# A nanobody against a Marinilabiliaceae DUF4783 protein

A phenylalanine on a helix is the landmark of this site, with a run of strand residues nearby and glutamates on both helix and strand. It belongs to a DUF4783 domain-containing protein from Marinilabiliaceae. The structures here are modeled, so read every effect on binding as a prediction rather than a measurement.

Target sequence: MIFLLTPWWLLSQGVRQAPLPPQVVEAVRKGDVTRLTPYLNDKIELVLPGESGIFSKEQAHFILKNFFADNKVSSFQVLHYGTRQSATFAIGEYKCINEHYRIYFLVKTGKENRPLIHQIRIEKQE

Starting nanobody: QVQLQESGGGLVQAGGSLRLSCAASGTTISKMYMGWYRQAPGKERELVAGISNRGRTVYADSVKSRFTISRDNAKNTVYLQMNSLKPEDTAVYYCAAFYARLYSDEYWGQGTQVTVSS

The two are predicted to dock like this:
């Protein structure tokens, strides 16, 4: 009787199917960078039209808030997920009134099995 | 060498106003993202207000309509006008500057304390 067996390896097989936390998807869908920020790594690569580099979380918050203010979202949906080595990527479609963007996220599992975004790339479609 | 120096903090009663200034030296701020961040004890630093290199302003929801960021490029200075202050606005306020098109060093001021009493 014991937990004989239901050992911790069963507990350590947490959810591996969510390449983006639902909270990230909802934050983007609302253009709400404050809700996005807890999921950003301390240093994050941003590749946006006009802004490119490796930034602190504080800089990234500001840059992304500016992007969402300049590009008011009308819809956002994730199109694809994938896994590459120890990282997960996600590709989404971000639509504004007159512009369409493709957003790429690179997510790695951080401390305490917490998913953190290490790269955001935003490319204009067409 | 880039330096940012904040001034204008202090103790104020709820409902009052303060104006923070951030004077930059060693660079021209007209090409930089300039922001005010704040950190209350036990909390993470948060963006309060920002003005981009092209002049777009953004604000935290909690300060919208009460705070105004502005930039005077001729004086190489950024301001934060804070009206209708609340005890929840009590924090150390930091000025920050960076370029968004390069591997960006971020520059921070030393911080200025704002304390809002009820």
């Amino acid at each position: 009787m014991i937990f004989l067996l239901t050992p911790w390896w069963l507990l350590s097989q947490g959810v591996r199917q969510a390449p983006l936390p639902p909270q990230v998807v909802e934050a983007v869908r609302k253009g709400d960078v404050t809700r996005l920020t807890p999921y950003l790594n301390d240093k994050i690569e941003l590749v946006l039209p006009g802004e490119s580099g490796i930034f602190s979380k504080e800089q990234a918050h500001f840059i992304l808030k500016n992007f969402f203010a300049d590009n008011k979202v009308s819809s956002f949906q994730v199109l694809h997920y994938g896994t590459r080595q120890s990282a997960t990527f996600a590709i989404g479609e971000y639509k504004c009134i007159n512009e369409h963007y493709r957003i790429y996220f690179l997510v790695k599992t951080g401390k305490e099995n917490r998913p953190l975004i290490h790269q955001i790339r935003i490319e204009k479609q067409e | 060498q880039v330096q940012l120096q904040e001034s204008g903090g202090g103790l104020v009663q709820a409902g009052g106003s303060l104006r923070l200034s951030c004077a930059a030296s060693g660079t021209t701020i007209s090409k930089m993202y300039m922001g005010w961040y704040r950190q209350a004890p036990g909390k993470e630093r948060e963006l309060v207000a920002g003005i981009s290199n092209r002049g777009r302003t953004v604000y935290a929801d909690s300060v919208k309509s009460r705070f105004t960021i502005s930039r005077d490029n001729a004086k190489n200075t950024v301001y934060l006008q804070m009206n209708s202050l609340k005890p929840e606005d009590t924090a150390v306020y930091y000025c920050a500057a960076f370029y968004a098109r390069l591997y960006s060093d971020e520059y921070w001021g030393q911080g200025t304390q704002v304390t809002v009493s009820s």

Numbering runs sequentially along each chain, with no antibody scheme. The phenylalanine is target F62, initially surrounded by nanobody Y33, L47, V58 and F98. All mutations are in the nanobody.

## Round 1

R56S, A100V and L102Y go into the starting design. In CDR2, R56 forms a salt bridge with target D70. In CDR3, A100 rests against target E51 and I63, and L102 grazes target S52 and G53.

The prediction for this trio is that binding is up, making it the current lead. Y102 lies along target S52 to I54 and hydrogen-bonds to target E45, while V100 also reaches target F55. Fuller coverage of the strand plausibly outweighs the lost salt bridge, though the mutations share the credit.

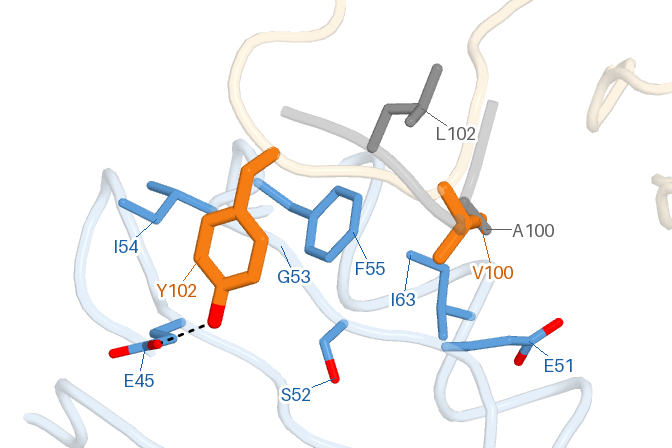
A100V and L102Y near target E45, E51 to F55 and I63, with old side chains gray, new ones orange and target residues blue. The close-ups each come from a single predicted structure, whose polar contacts are dashed; the description keeps to bonds found in a majority of the models.

## Round 2

M34V changes a CDR1 residue that only brushes target F62.

Our model suggests that M34V enhances recognition, and it is carried forward. V34 is just as marginal, so its own contacts don't explain the gain. Neighboring Y33 picks up a hydrogen bond to target N66, perhaps through a shift in the loop.

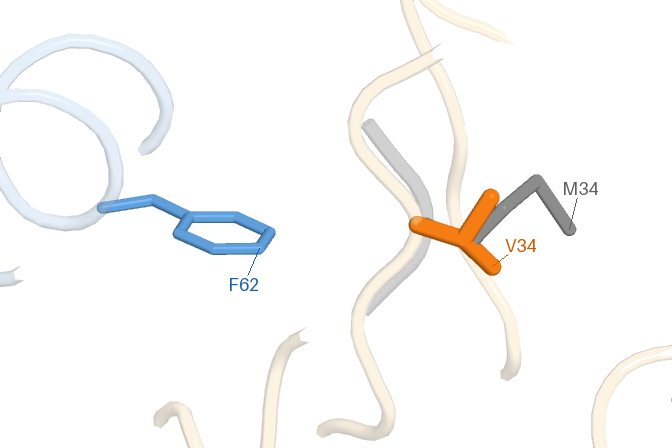
M34V beside target F62.

## Round 3

T28D, T57P, R101G and Y103D come together. R101 skims target S52 to F55; the other positions, one in each CDR, make no lasting contact.

On the target, this set is a probable improvement, and it becomes the current lead. G101 forms a backbone-to-backbone hydrogen bond with target I54, and the S56 backbone bonds to target N66 as Y33 gives up that bond. Glycine may let CDR3 approach the strand more closely, but its contribution is not isolated.

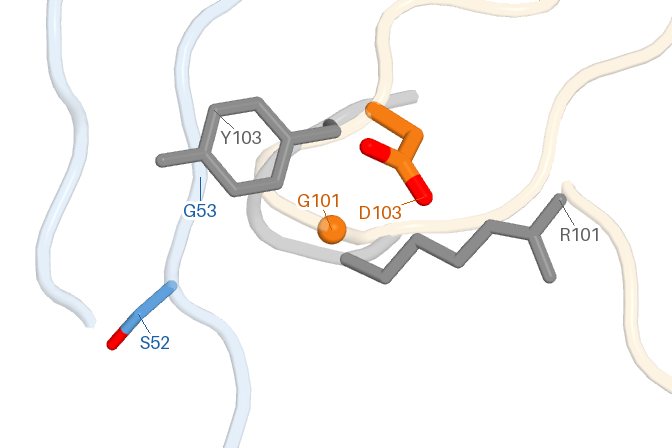
R101G and Y103D, with target S52 and G53.

## Round 4

Y33W replaces a tyrosine that hydrogen-bonds to target E51 and nestles against target F62, I63 and N66.

The sequence containing Y33W is predicted to bind more loosely, and is set aside. Tryptophan keeps the same neighbors but loses the E51 hydrogen bond, and the lead's salt bridge from R54 to target D70 goes too. An aromatic ring alone seems insufficient; the hydroxyl probably matters.

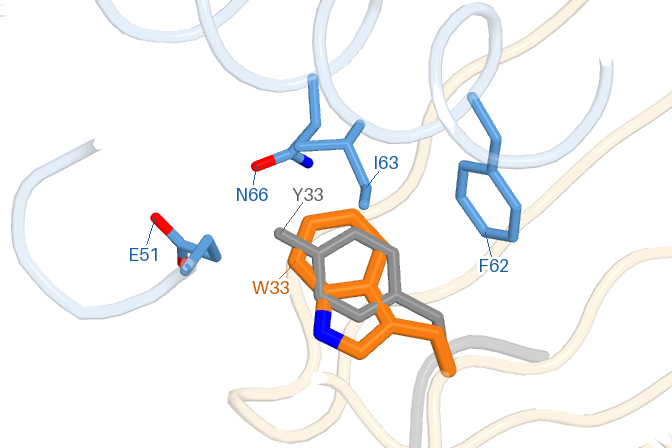
Y33W among target E51, F62, I63 and N66.

## Round 5

G50Y alters a CDR2 glycine in slight contact with target F62.

Here the computed call is that binding is sharply down. The model finds no reliable placement for the nanobody. The likely reading is that glycine leaves room for F62, and a tyrosine ring crowds it out.

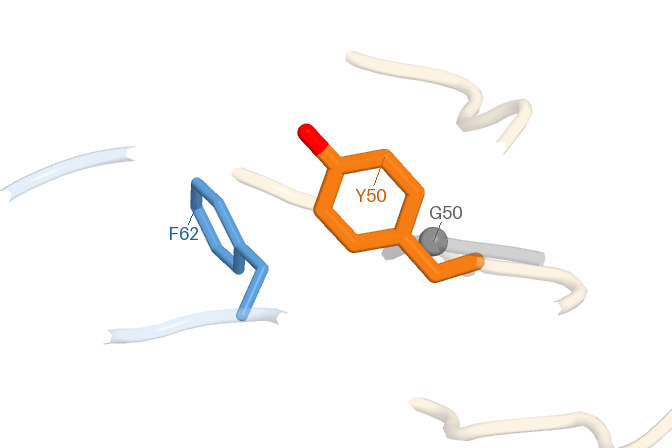
G50Y next to target F62.

## Round 6

Y33D, F98W and Y99S change both CDR1 and CDR3. Y33 bonds to target E51, F98 sits among target F55, Q59, F62 and I63, and Y99 grazes F55.

Our model suggests that these mutations severely hinder recognition. D33 puts a negative charge beside E51, W98 keeps only Q59, and S99 loses touch. Salt bridges from nanobody R45 and R54 also vanish. Repulsion and lost hydrophobic packing could both contribute.

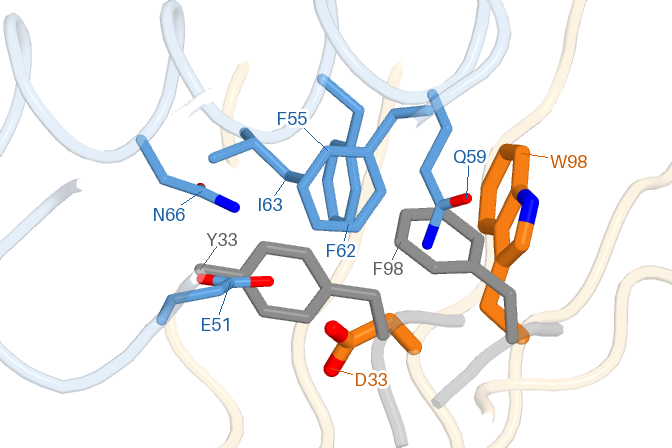
F98W and Y33D with target E51, F55, Q59, F62, I63 and N66.

## Round 7

Next are S52Q, G101L and E106N. Nanobody S52 brushes target N66, G101 pairs with the target I54 backbone, and E106 leans on target Q59.

This combination is a probable impairment. Q52 and N106 keep their predecessors' contacts, but L101 loses the backbone bond, and R54 and S56 lose their polar links. Like the earlier arginine, leucine merely skims the strand, suggesting that a bulky side chain holds the backbone away.

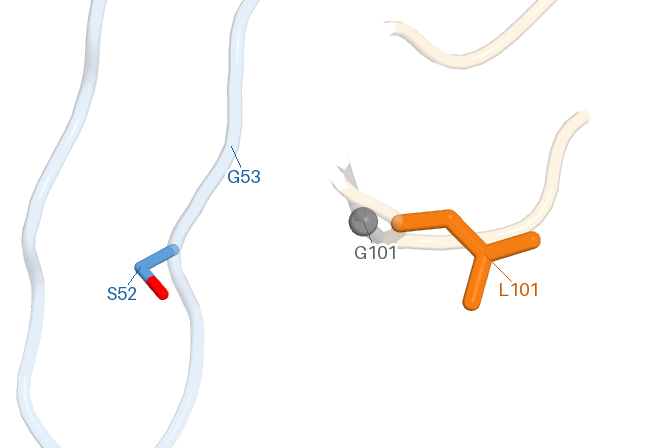
G101L beside target S52 and G53.

## Round 8

G50A, I51Y, Y99F and V100N span CDR2 and CDR3. Nanobody G50 and I51 lightly touch target F62, Y99 grazes target F55, and V100 sits against target E51 and F55.

This sequence is expected to bind far more loosely, and yields no trustworthy complex. Crowding near F62, or a polar amide against F55, might be responsible.

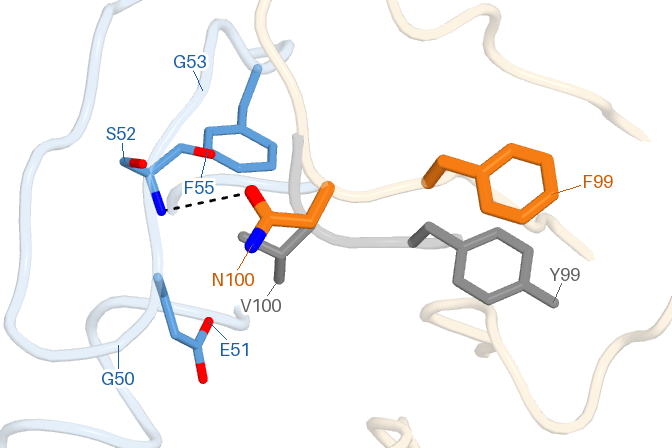
V100N and Y99F near target G50 to G53 and F55.

## Round 9

Y33E, S52N and Y59P are tested together. Y33 bonds to target E51, nanobody S52 brushes target N66, and the Y59 backbone hydrogen-bonds to target K65.

The forecast is that binding is steeply down, with no dependable docked structure. Glutamate would bring like charge toward E51, as aspartate did, and proline could distort the backbone near K65.

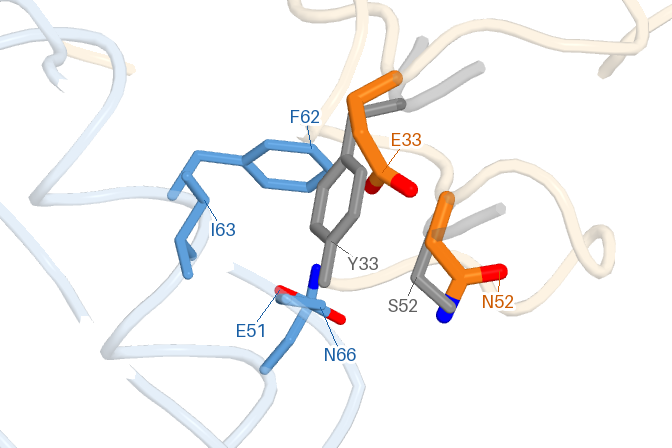
Y33E and S52N with target E51, F62, I63 and N66.

## Round 10

N53K changes a CDR2 residue on the fringe of target E51.

Our model suggests that N53K leaves recognition essentially unaffected, so the current lead stands. K53 lies against E51 and hydrogen-bonds to the backbone of target G50. Burying and ordering a flexible lysine may cost about what those contacts return.

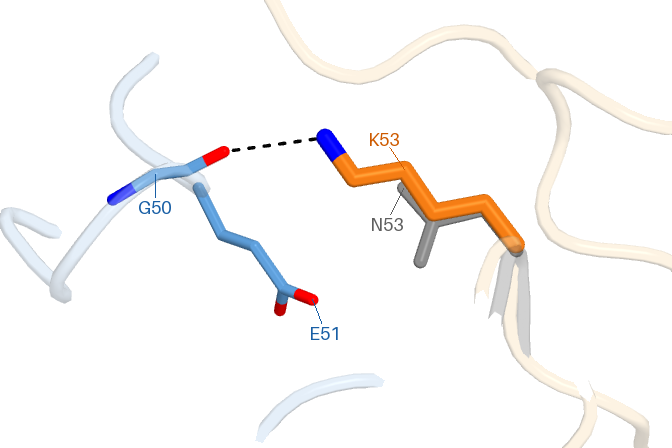
N53K near target G50 and E51.

## Round 11

S56N, V58W, V100R and G101E alter residues facing both helix and strand. The S56 backbone bonds to target N66, V58 touches target F62, K65 and N66, V100 meets target E51 and F55, and G101 bonds to target I54.

The probable result is a major impairment, and the model cannot settle on a binding mode. Every replacement is larger, so overcrowding is plausible, but no single culprit emerges.

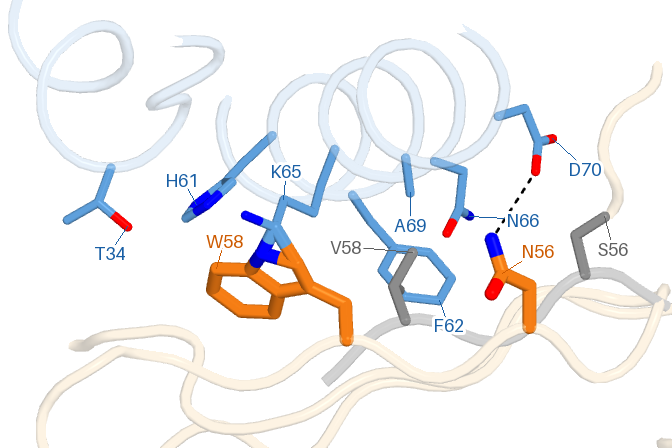
V58W and S56N facing target H61, F62, K65, N66, A69 and D70.

## Round 12

Y59L replaces the CDR2 tyrosine whose backbone bonds to target K65.

The sequence containing Y59L is predicted to bind about as tightly as the current lead, and is not adopted. L59 only brushes K65, so neither the ring nor that hydrogen bond appears essential.

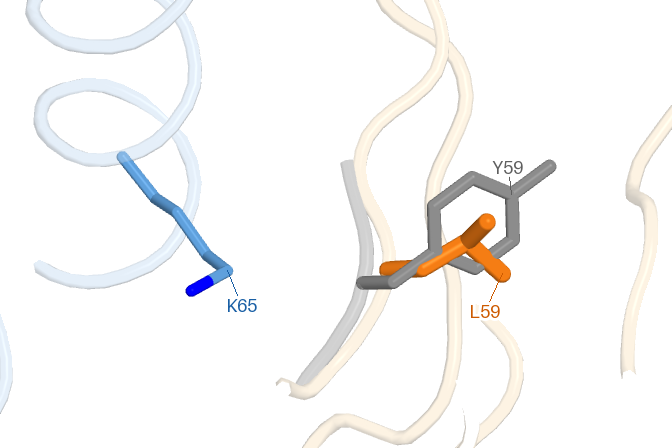
Y59L beside target K65.

## Round 13

I51T, Y59H and Y102Q come next. I51 grazes target F62, Y59 bonds to target K65, and Y102 covers target S52 to I54 while bonding to target E45.

The modeled verdict is that binding is down. Q102 makes no lasting contact, and the G101 bond to target I54 disappears, along with polar links from R54 and S56. T51 remains peripheral and H59 behaves like the tolerated leucine, making the loss of Y102 the leading suspect.

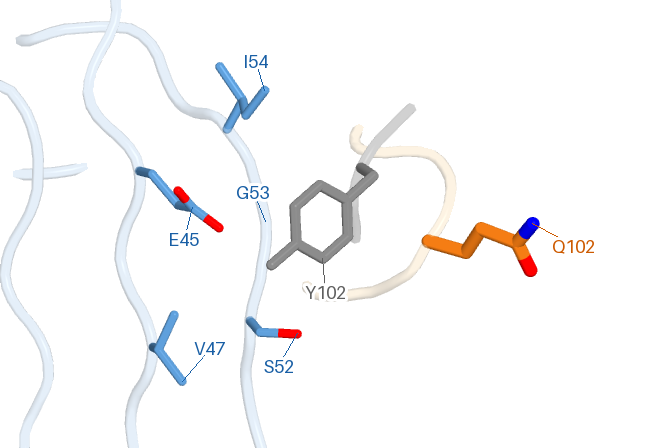
Y102Q with target E45, V47, S52, G53 and I54.

## Round 14

Y33Q, G50S, Y99L and V100I touch all the CDRs. Y33 and nanobody G50 border target F62, while Y99 and V100 border target F55.

Our model suggests that this set greatly hinders recognition, giving no credible complex. Losing the Y33 ring and filling the space at position 50 would both fit earlier rounds, so the conservative V100I cannot be judged.

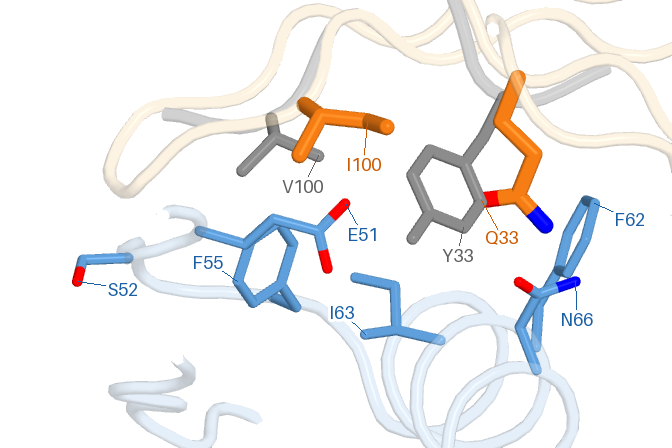
Y33Q and V100I overlaid on the lead's pose, near target E51, S52, F55, F62, I63 and N66.

## Round 15

S56N, F98L, V100L and S104W mostly concern CDR3. S56 bonds to target N66, F98 and V100 share target F55, and S104 skims target I54 and Q59.

A severe impairment is predicted, and the nanobody's position becomes uncertain. Leucine may underfill the space F98 occupies, or tryptophan may crowd the strand.

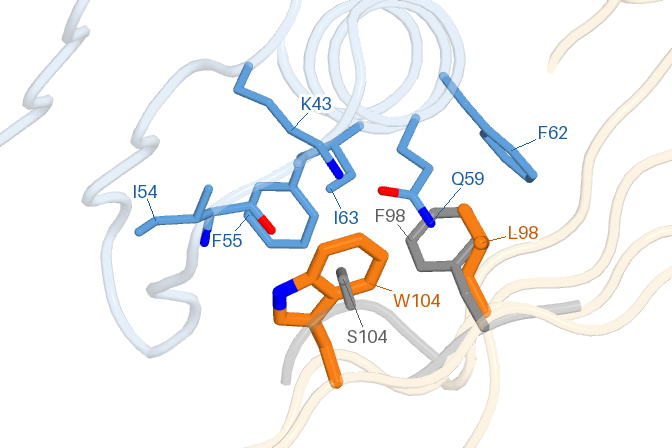
S104W and F98L overlaid on the lead's pose, with target K43, I54, F55, Q59, F62 and I63.

## Round 16

I51V, N53T, V58K and F98N mostly concern CDR2. I51 grazes target F62 and N53 target E51, while V58 and F98 both press against F62.

This sequence is expected to bind much more loosely, again without a reliable placement. K58 and N98 would strip hydrophobic cover from F62, and the lysine could repel target K65.

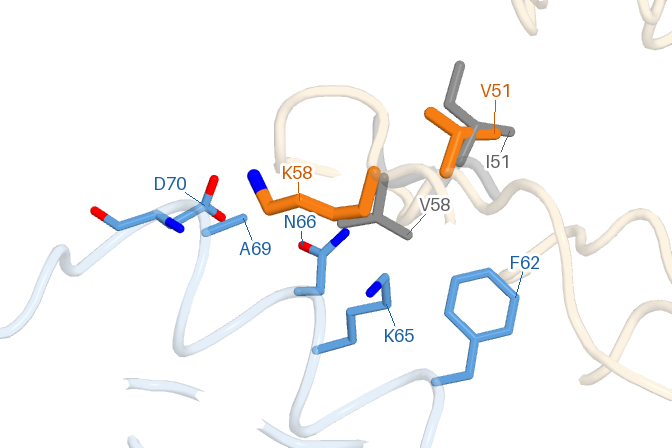
V58K and I51V overlaid on the lead's pose, near target F62, K65, N66, A69 and D70.

## What this target wants

The best design is the lead from round 3, carrying T28D, M34V, R56S, T57P, A100V, R101G, L102Y and Y103D. Its modeled interface is confident, and it is predicted to bind far better than the start.

Final nanobody: QVQLQESGGGLVQAGGSLRLSCAASGTDISKMYVGWYRQAPGKERELVAGISNRGSPVYADSVKSRFTISRDNAKNTVYLQMNSLKPEDTAVYYCAAFYVGYDSDEYWGQGTQVTVSS

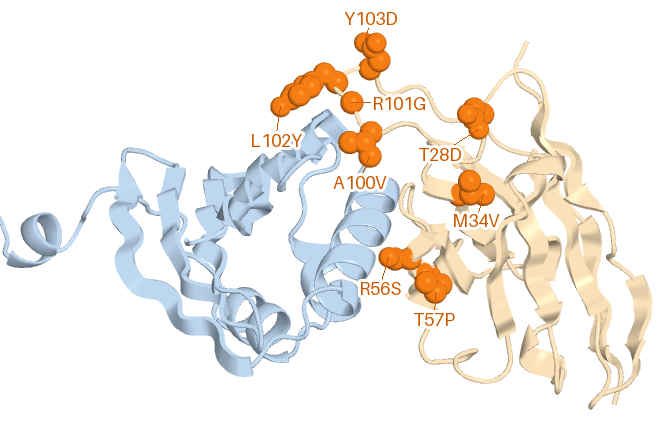
The final complex, with the target pale blue, the nanobody pale orange and side chains that differ from the start as orange spheres.

The predictions favor a snug hydrophobic collar around target F62, made from nanobody Y33, L47, V58 and F98, with glycine at 50 leaving room. Tyrosine suits position 33, probably because it also bonds to target E51. Valine is preferred to methionine at 34.

Along the target strand, they favor a compact hydrophobic V100, a G101 free to pair with target I54, and a Y102 that reaches target E45. These assignments rest on combined mutations and are less certain. Nanobody R45 pairs with target E58, and R54 with target E51 and D70, although neither arginine was varied.

Positions 53 and 59 show some tolerance. The predictions argue against bulk at 50 and replacing Y33, especially with an acid, and more tentatively against large side chains at 101 or giving up F98 or Y102.